Interviewer: We have a nanobody and its target, a thioredoxin family protein from Microbulbifer.

The target sequence is: MSSSDYWEPYSAERLETARSEGRAVLANMTAAWCITCLMNEKAVLSSTEVSDALERLNVVALKGDWTNQDPRISELLAKYGRTSVPLYLLYPADGGDAKILPQILSQDDLLQELENAVDSPLSTGVTQ

The starting nanobody is: EVQLVESGGGLVQAGGSLRLSCVASGITLGDHQLAWYRQPPGNERDWVATILGDITVYADSVKGRFTVSRDNAKNTLYLQMNSLEPEDTATYYCWDADDDIWGQGTLVTVSS

Co-folded model of the target and the binder:
């Protein structure tokens, strides 16, 4: 099983399509120079536990490469009050607002957040 | 005011070495994420190397040839460039990722 193959390239169009299909989305804004990003990838995102969860829960995983400051990625960063990477966003399957995940990832916490994103309450009345 | 000033560029023959310096004022370098980028003539800036604390990361094209380091007593970031190739010809910039501040650049020309 290839735990590192699940990333698709980020674009606003791909995000919109995934959300219109009712799928949760894990968005990973990252860069090759970003030491924190590399540590999160090695310790958490590359694990088979995470790739298995993404597949089981039908979560779309999108990676934005900001190594050379792609303005389309910069625009997303600015929307969430960030001037740099990492930025991890979890879009719930019910179409609600994205949740900003911590800049330092925990495997157990990420797995729980993925479950919550697909098990969200009705589209109205979210209490989390 | 934060300023980054690069120096040490020049003309060198292929296979040669250069050491670039980036002197900072208005910040203490020791805990900032700092990087070197380069802009080849007629091309966009490309990332070269990053340092944060004691951790360094390099672009594949320079691994094994370039070494980033710093001297906190001199508030200076260095890029040691060995085994230079004509493809390394570029203007080299230092960047403070925490403050989003760029130096003005220093030109390196590698002749064949």
């Amino acid at each position: 099983m290839s735990s590192s193959d699940y990333w698709e390239p980020y674009s606003a169009e791909r995000l919109e399509t995934a959300r219109s299909e009712g799928r949760a989305v894990l968005a990973n804004m990252t860069a090759a120079w970003c030491i924190t990003c590399l540590m999160n990838e090695k310790a958490v995102l590359s694990s088979t536990e995470v790739s298995d969860a993404l597949e089981r829960l039908n979560v779309v995983a999108l990676k934005g490469d900001w190594t050379n400051q792609d303005p389309r990625i910069s625009e997303l960063l600015a929307k969430y009050g960030r001037t740099s990477v990492p930025l991890y966003l979890l879009y719930p399957a019910d179409g609600g607002d994205a949740k900003i995940l911590p800049q330092i990832l925990s495997q157990d916490d990420l797995l729980q957040e993925l479950e919550n994103a697909v098990d969200s309450p009705l589209s109205t009345g979210v209490t989390q | 005011e934060v300023q980054l000033v690069e120096s040490g560029g020049g003309l060198v023959q292929a296979g040669g070495s250069l050491r670039l310096s980036c002197v900072a004022s208005g910040i203490t370098l020791g805990d900032h994420q700092l990087a070197w980028y380069r802009q080849p003539p007629g091309n966009e800036r490309d990332w070269v190397a990053t340092i944060l604390g004691d951790i360094t990361v390099y672009a594949d094209s320079v691994k094994g040839r370039f070494t980033v380091s710093r001297d906190n007593a001199k508030n200076t970031l260095y890029l040691q460039m060995n085994s230079l190739e004509p493809e390394d010809t570029a203007t080299y910039y230092c960047w403070d990722a925490d403050d989003d501040i760029w130096g003005q650049g220093t030109l390196v020309t590698v002749s064949s």

How does it sit on the target?

Designer: It has no reliably predicted position, so I can't assign it any contacts. Every structure and effect we discuss comes from computation, with no experimental test behind it. Numbering runs sequentially along each chain, without an antibody scheme.

Interviewer: Take Q33A, which trims the binder's Gln33 in CDR1 to a methyl group. Tell me if it compromises binding.

Designer: Gln33 has no assignable partner, but yes, predicted binding is compromised. The mutant doesn't settle either. Losing the amide may matter, though no contacts show it.

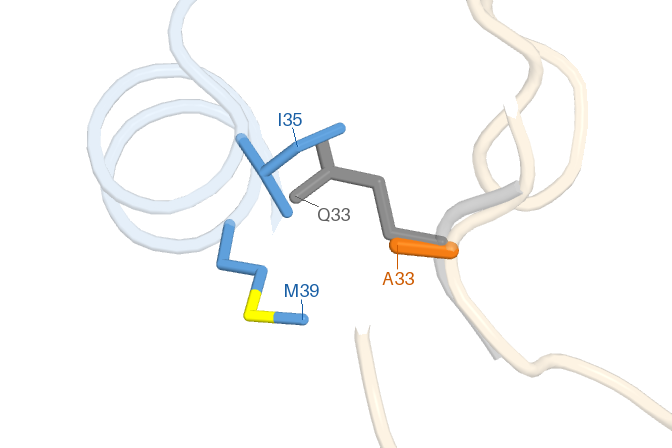
Q33A near target Ile35 and Met39, with the old binder laid onto the new pose, the old side chain gray, the new one orange and target residues blue. Throughout, dashed lines are the polar contacts of just the one model drawn; the discussion ignores those that don't recur across predictions.

Interviewer: How does Q33Y, an aromatic ring at the same position, affect the favourability of binding?

Designer: It goes down in the prediction. The placement stays uncertain, so I can only say that a larger side chain seems no substitute for glutamine.

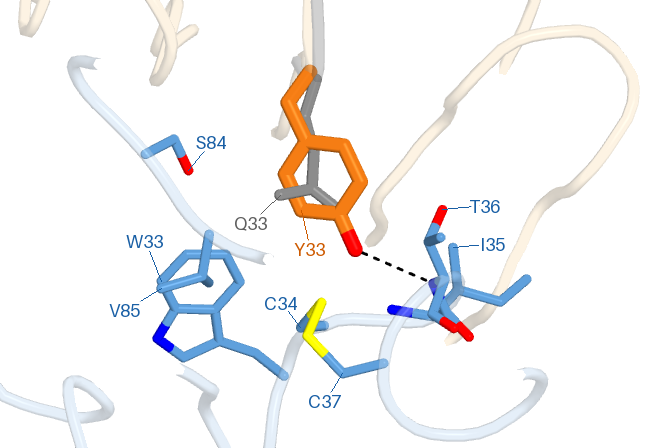
Q33Y near target Trp33, Ile35, Ser84 and Val85, with the old binder laid onto the new pose.

Interviewer: Methionine is closer to glutamine in shape. Does Q33M weaken binding?

Designer: Yes, it is predicted to, again without a settled position. Methionine keeps the length but lacks the amide, which suggests that the polar end counts. We keep Gln33.

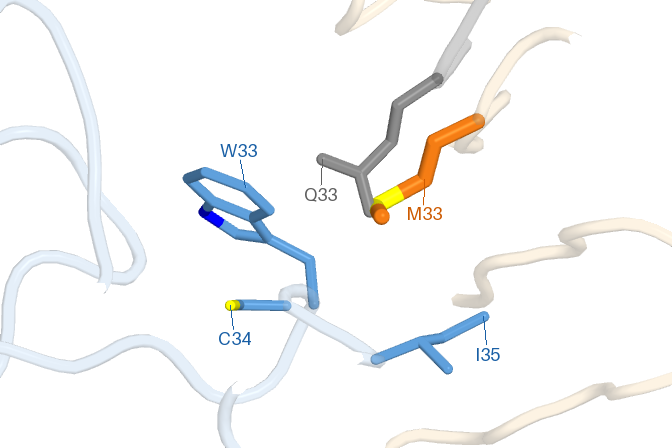
Q33M beside target Trp33, Cys34 and Ile35.

Interviewer: W95L shrinks the binder's Trp95 in CDR3, also without known partners. How does that mutant compare with the start?

Designer: It is expected to bind worse. Leucine offers less surface than tryptophan's flat double ring, but with neither design placed reliably, that explanation is a guess.

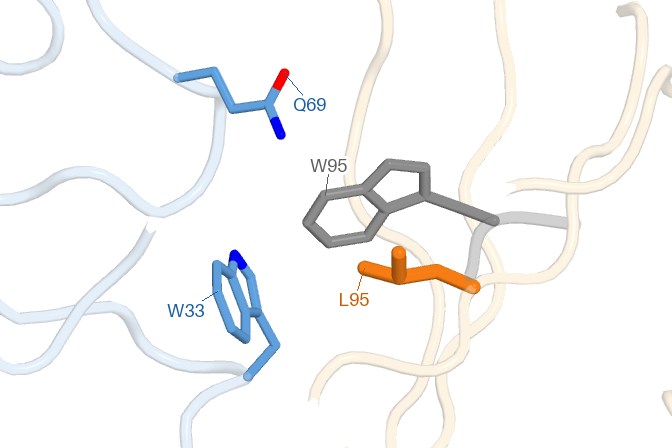
W95L beside target Trp33 and Gln69.

Interviewer: What's the likely effect of L52R, which puts a positive charge in CDR2?

Designer: The binder's Leu52 has no contacts I can trust, and the prediction is no real change. The mutant is just as unsettled, so we retain leucine.

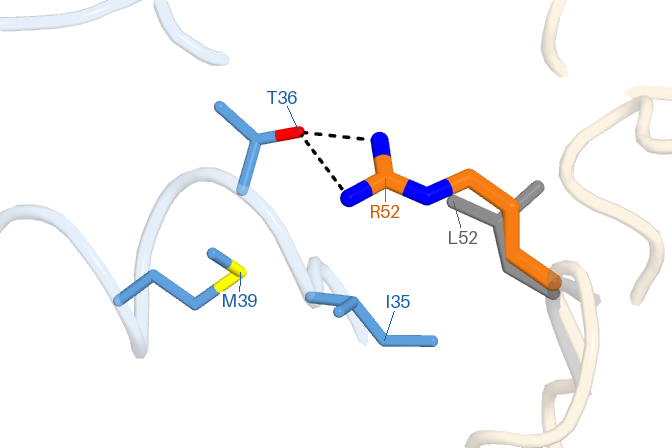
L52R near target Ile35, Thr36 and Met39.

Interviewer: Quick check on T50R, at the binder's nearby Thr50, whose partners are also unknown: gain, loss, or wash?

Designer: A predicted loss. A long, charged side chain may be hard to fit where threonine was, though there is no dependable structure to confirm it.

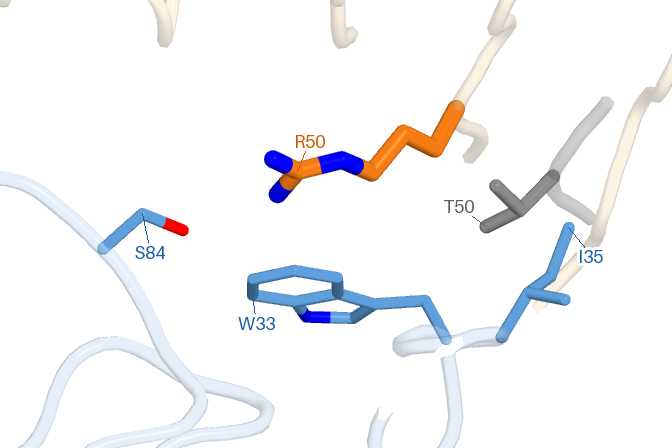
T50R near target Trp33, Ile35 and Ser84.

Interviewer: D100G removes the side chain of the binder's Asp100 in CDR3, another residue with no assigned contacts. Tell me if binding suffers.

Designer: It doesn't; predicted binding strengthens, and the nanobody now takes a definable position. Gly100 itself makes no consistent contact with the target. Removing a negative charge or freeing the backbone may help the loop settle. This mutant becomes the working design.

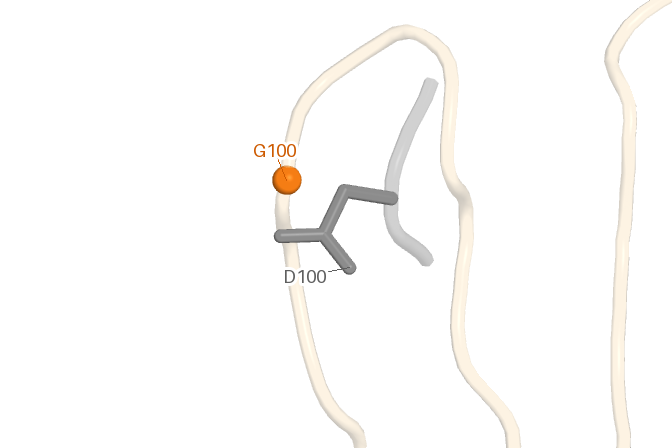
D100G, with no target residue close enough to be drawn.

Interviewer: How does A97P, in the same loop, affect the favourability of binding?

Designer: The binder's Ala97 only grazes target Thr83, and with proline the computed favourability is about the same. Yet the contacts shift. Pro97 rests against target Trp33. Binder Gln33 and Thr50 gain hydrogen bonds to the backbone of target Ile35 and Trp33, respectively, and Thr50 also meets Ile35.

Meanwhile, binder Tyr37 loses its packing with target Asn68, and binder Trp47 loses both its packing with Thr67 and its backbone hydrogen bond to Asn68. The gains and losses seem to cancel, so alanine stays.

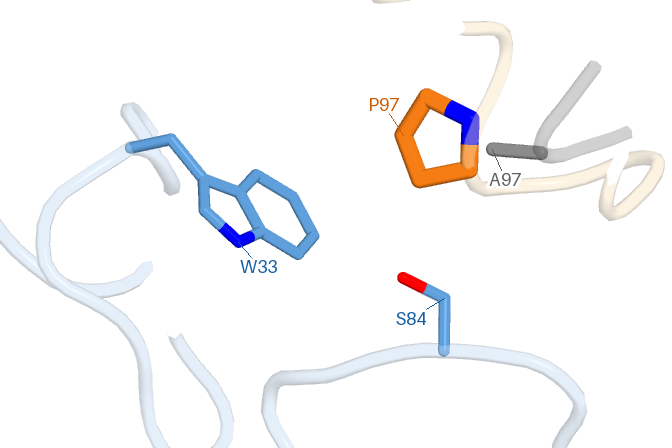
A97P beside target Trp33 and Ser84.

Interviewer: In the working design, binder Trp95 lies against target Trp66 and Gln69. Does W95M weaken binding?

Designer: Yes, the predicted loss is large, and the nanobody no longer holds a reliable position. A thin, flexible chain probably can't replace the broad ring as an anchor.

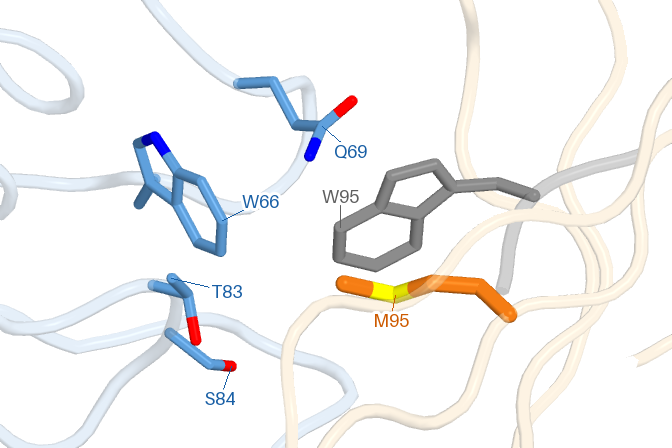
W95M near target Trp66, Gln69, Thr83 and Ser84.

Interviewer: Binder Leu52 has no lasting contact with the target. Following L52D, how does the mutant compare with the working design?

Designer: It is predicted to bind better. Asp52 has no lasting contact either, but over in CDR3, the backbone of binder Ala97 gains a hydrogen bond to target Thr83. The benefit looks indirect, perhaps through charge or loop shape. We carry L52D forward alongside D100G.

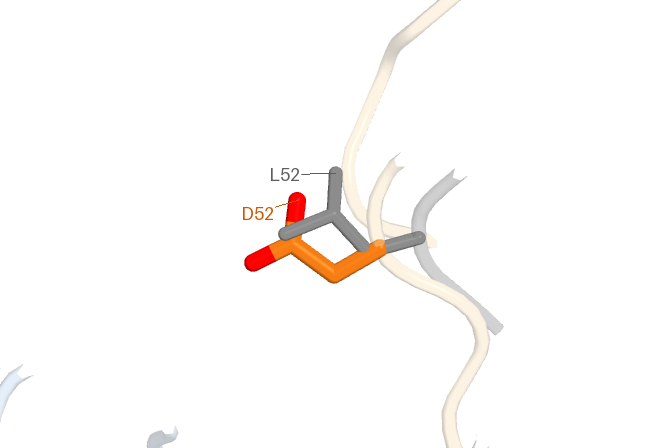
L52D, with no target residue near enough to show.

Interviewer: What's the likely effect of W95T, a small polar replacement?

Designer: Binder Trp95 now touches target Trp33 as well as Trp66 and Gln69. The likely effect is a large loss in modelled binding, and the placement becomes uncertain again. As with leucine and methionine, I infer that the replacement can't cover the surface tryptophan does.

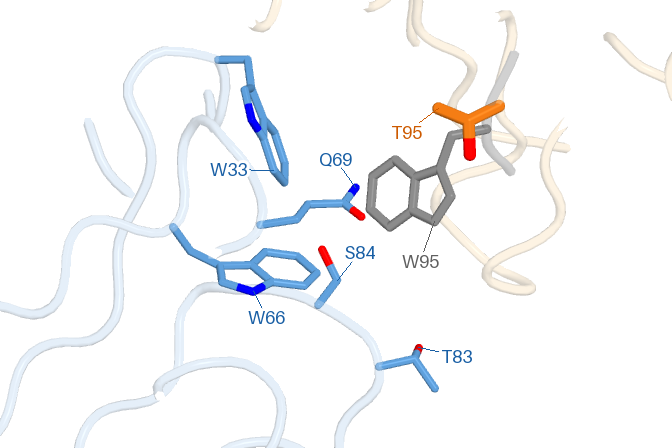
W95T among target Trp33, Trp66, Gln69, Thr83 and Ser84.

Interviewer: The binder's Gln33 now packs against the target's Trp33. Q33L makes it hydrophobic: gain, loss, or wash?

Designer: A large predicted loss. Leucine still touches that tryptophan, but binder Val57 comes away from target Trp33 and Ile35. Its branched shape may disturb the neighbouring packing, and, like alanine, tyrosine and methionine, it lacks glutamine's amide.

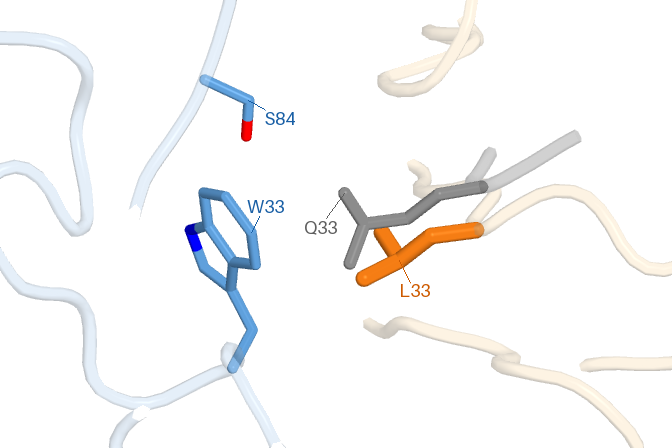
Q33L beside target Trp33 and Ser84.

Interviewer: Binder Ala97 bonds to target Thr83 through its backbone. Tell me if A97G compromises binding.

Designer: No, it is expected to strengthen it. Gly97 keeps the hydrogen bond, and binder Trp95 gains packing against target Ser84. Dropping the methyl may let the loop fit more closely, whereas proline only traded contacts. A97G joins the working design.

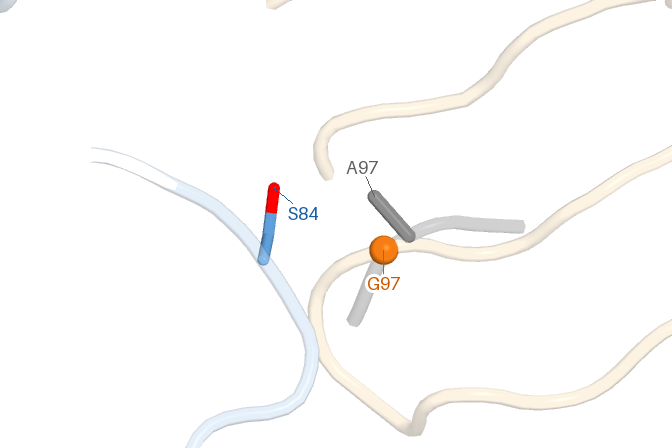
A97G beside target Ser84.

Interviewer: The binder's His32, in CDR1, has no regular partner on the target. How does H32G affect the favourability of binding?

Designer: It goes up in the prediction. Gly32 has no regular partner either, so contacts don't explain the gain. Extra backbone freedom might help position the neighbouring Gln33. We keep this mutation too.

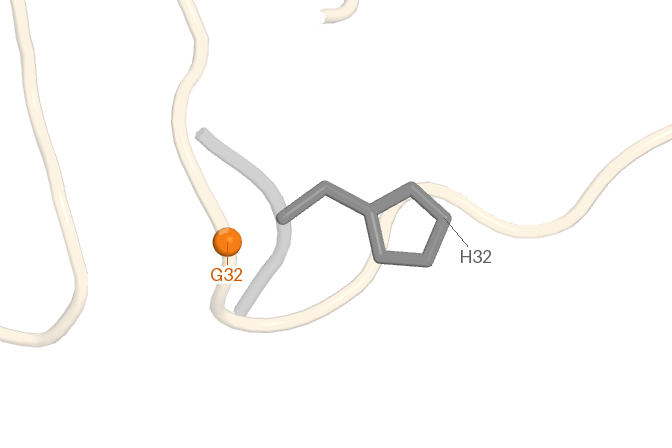
H32G, with no target residue within drawing range.

Interviewer: Binder Asp52 now just brushes target Ile35. Does D52N, which keeps the shape but removes the charge, weaken binding?

Designer: Yes, sharply, according to the prediction. Asn52 has no consistent contact, but losing so light a touch hardly explains the drop. I suspect the carboxylate itself helps, since neither leucine, arginine nor asparagine supplies one. Arginine's tie with leucine came in an unsettled design, so it says little about charge. Asp52 stays.

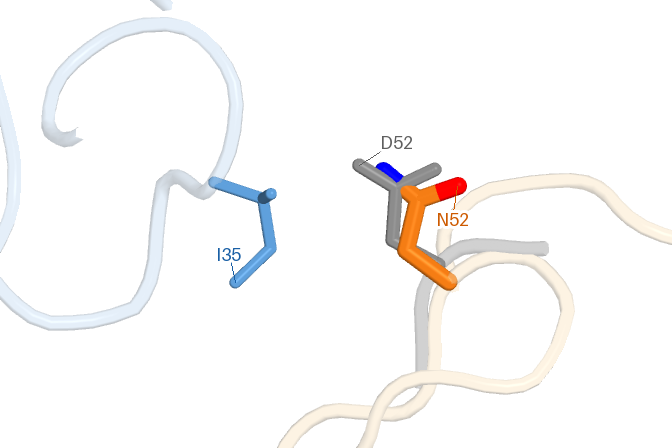
D52N near target Ile35.

Interviewer: Binder Thr50 sits against target Trp33. Following T50I, how does the mutant compare with the working design?

Designer: Its modelled binding is worse. Ile50 still packs against the tryptophan, so the contacts leave the cause open. Arginine also did worse here, which suggests a preference for threonine's small size or its hydroxyl.

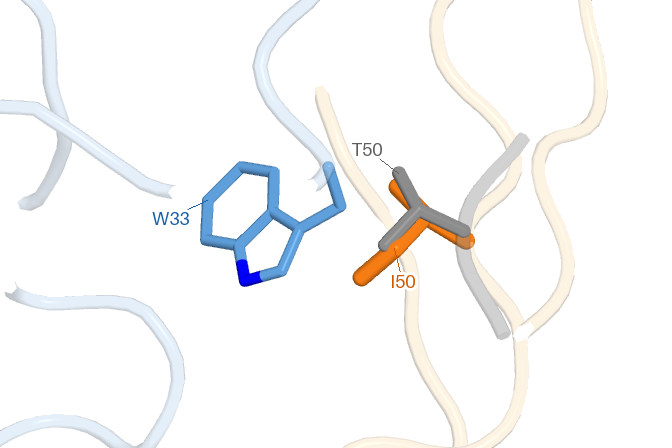
T50I beside target Trp33.

Interviewer: Binder Gly100 now makes only glancing contact with target Thr83. What's the likely effect of G100E?

Designer: Likely a large loss in computed binding. Glu100 does pack against Thr83, but binder Gln33 loses a hydrogen bond to target Ser84, and binder Trp95 separates from target Trp33 and Trp66. The new contact seems to come at the expense of more valuable ones. Aspartate also fared worse than glycine, so an acidic side chain appears poorly suited here.

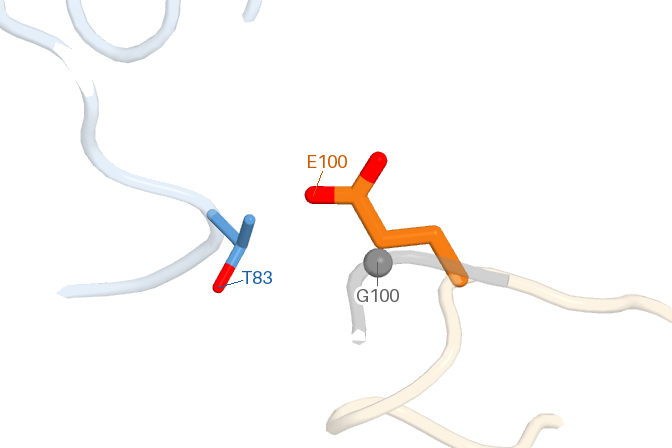
G100E beside target Thr83.

Interviewer: Which design comes out best overall?

Designer: The one carrying H32G, L52D, A97G and D100G. It is predicted to bind far better than the start, with a confidently modelled interface.

Its sequence is: EVQLVESGGGLVQAGGSLRLSCVASGITLGDGQLAWYRQPPGNERDWVATIDGDITVYADSVKGRFTVSRDNAKNTLYLQMNSLEPEDTATYYCWDGDDGIWGQGTLVTVSS

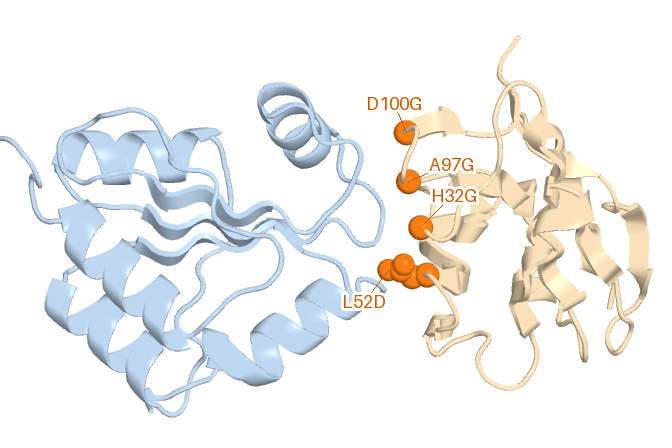
The whole final complex, with the target pale blue, the binder pale orange and side chains that differ from the start as orange spheres.

Interviewer: So what does this target want from a binder?

Designer: The predictions favour close packing around the target's Trp33 and the loops bearing Trp66 to Gln69 and Thr83 to Val85. Binder position 95 needs a broad aromatic side chain: its tryptophan spans target Trp33, Trp66, Gln69 and Ser84. Binder position 33 favours glutamine, which packs against target Trp33 while hydrogen bonding to Ser84 and the backbone of Val85.

In CDR2, a compact Thr50 meets target Trp33, hydrophobic Ile55 and Val57 cover the helical Ile35, and Val57 also reaches Trp33. In CDR3, Gly97 and Asp98 use their backbones to bond to target Thr83.

Aromatic framework residues contribute too, though no mutant tests them. Binder Tyr37 hydrogen bonds to target Trp33, Gln69 and the Thr67 backbone, and packs against Asn68 and Gln69. Binder Trp47 lies against target Trp33 and Thr67, with a backbone bond to Asn68, while binder Trp102 rests on target Gln69.

Around that core, the predictions favour glycine at binder positions 32, 97 and 100, and aspartate at 52, all with little or no side-chain contact. They argue against shrinking Trp95, replacing the amide of Gln33, enlarging Thr50, neutralising Asp52 or putting an acidic residue at position 100.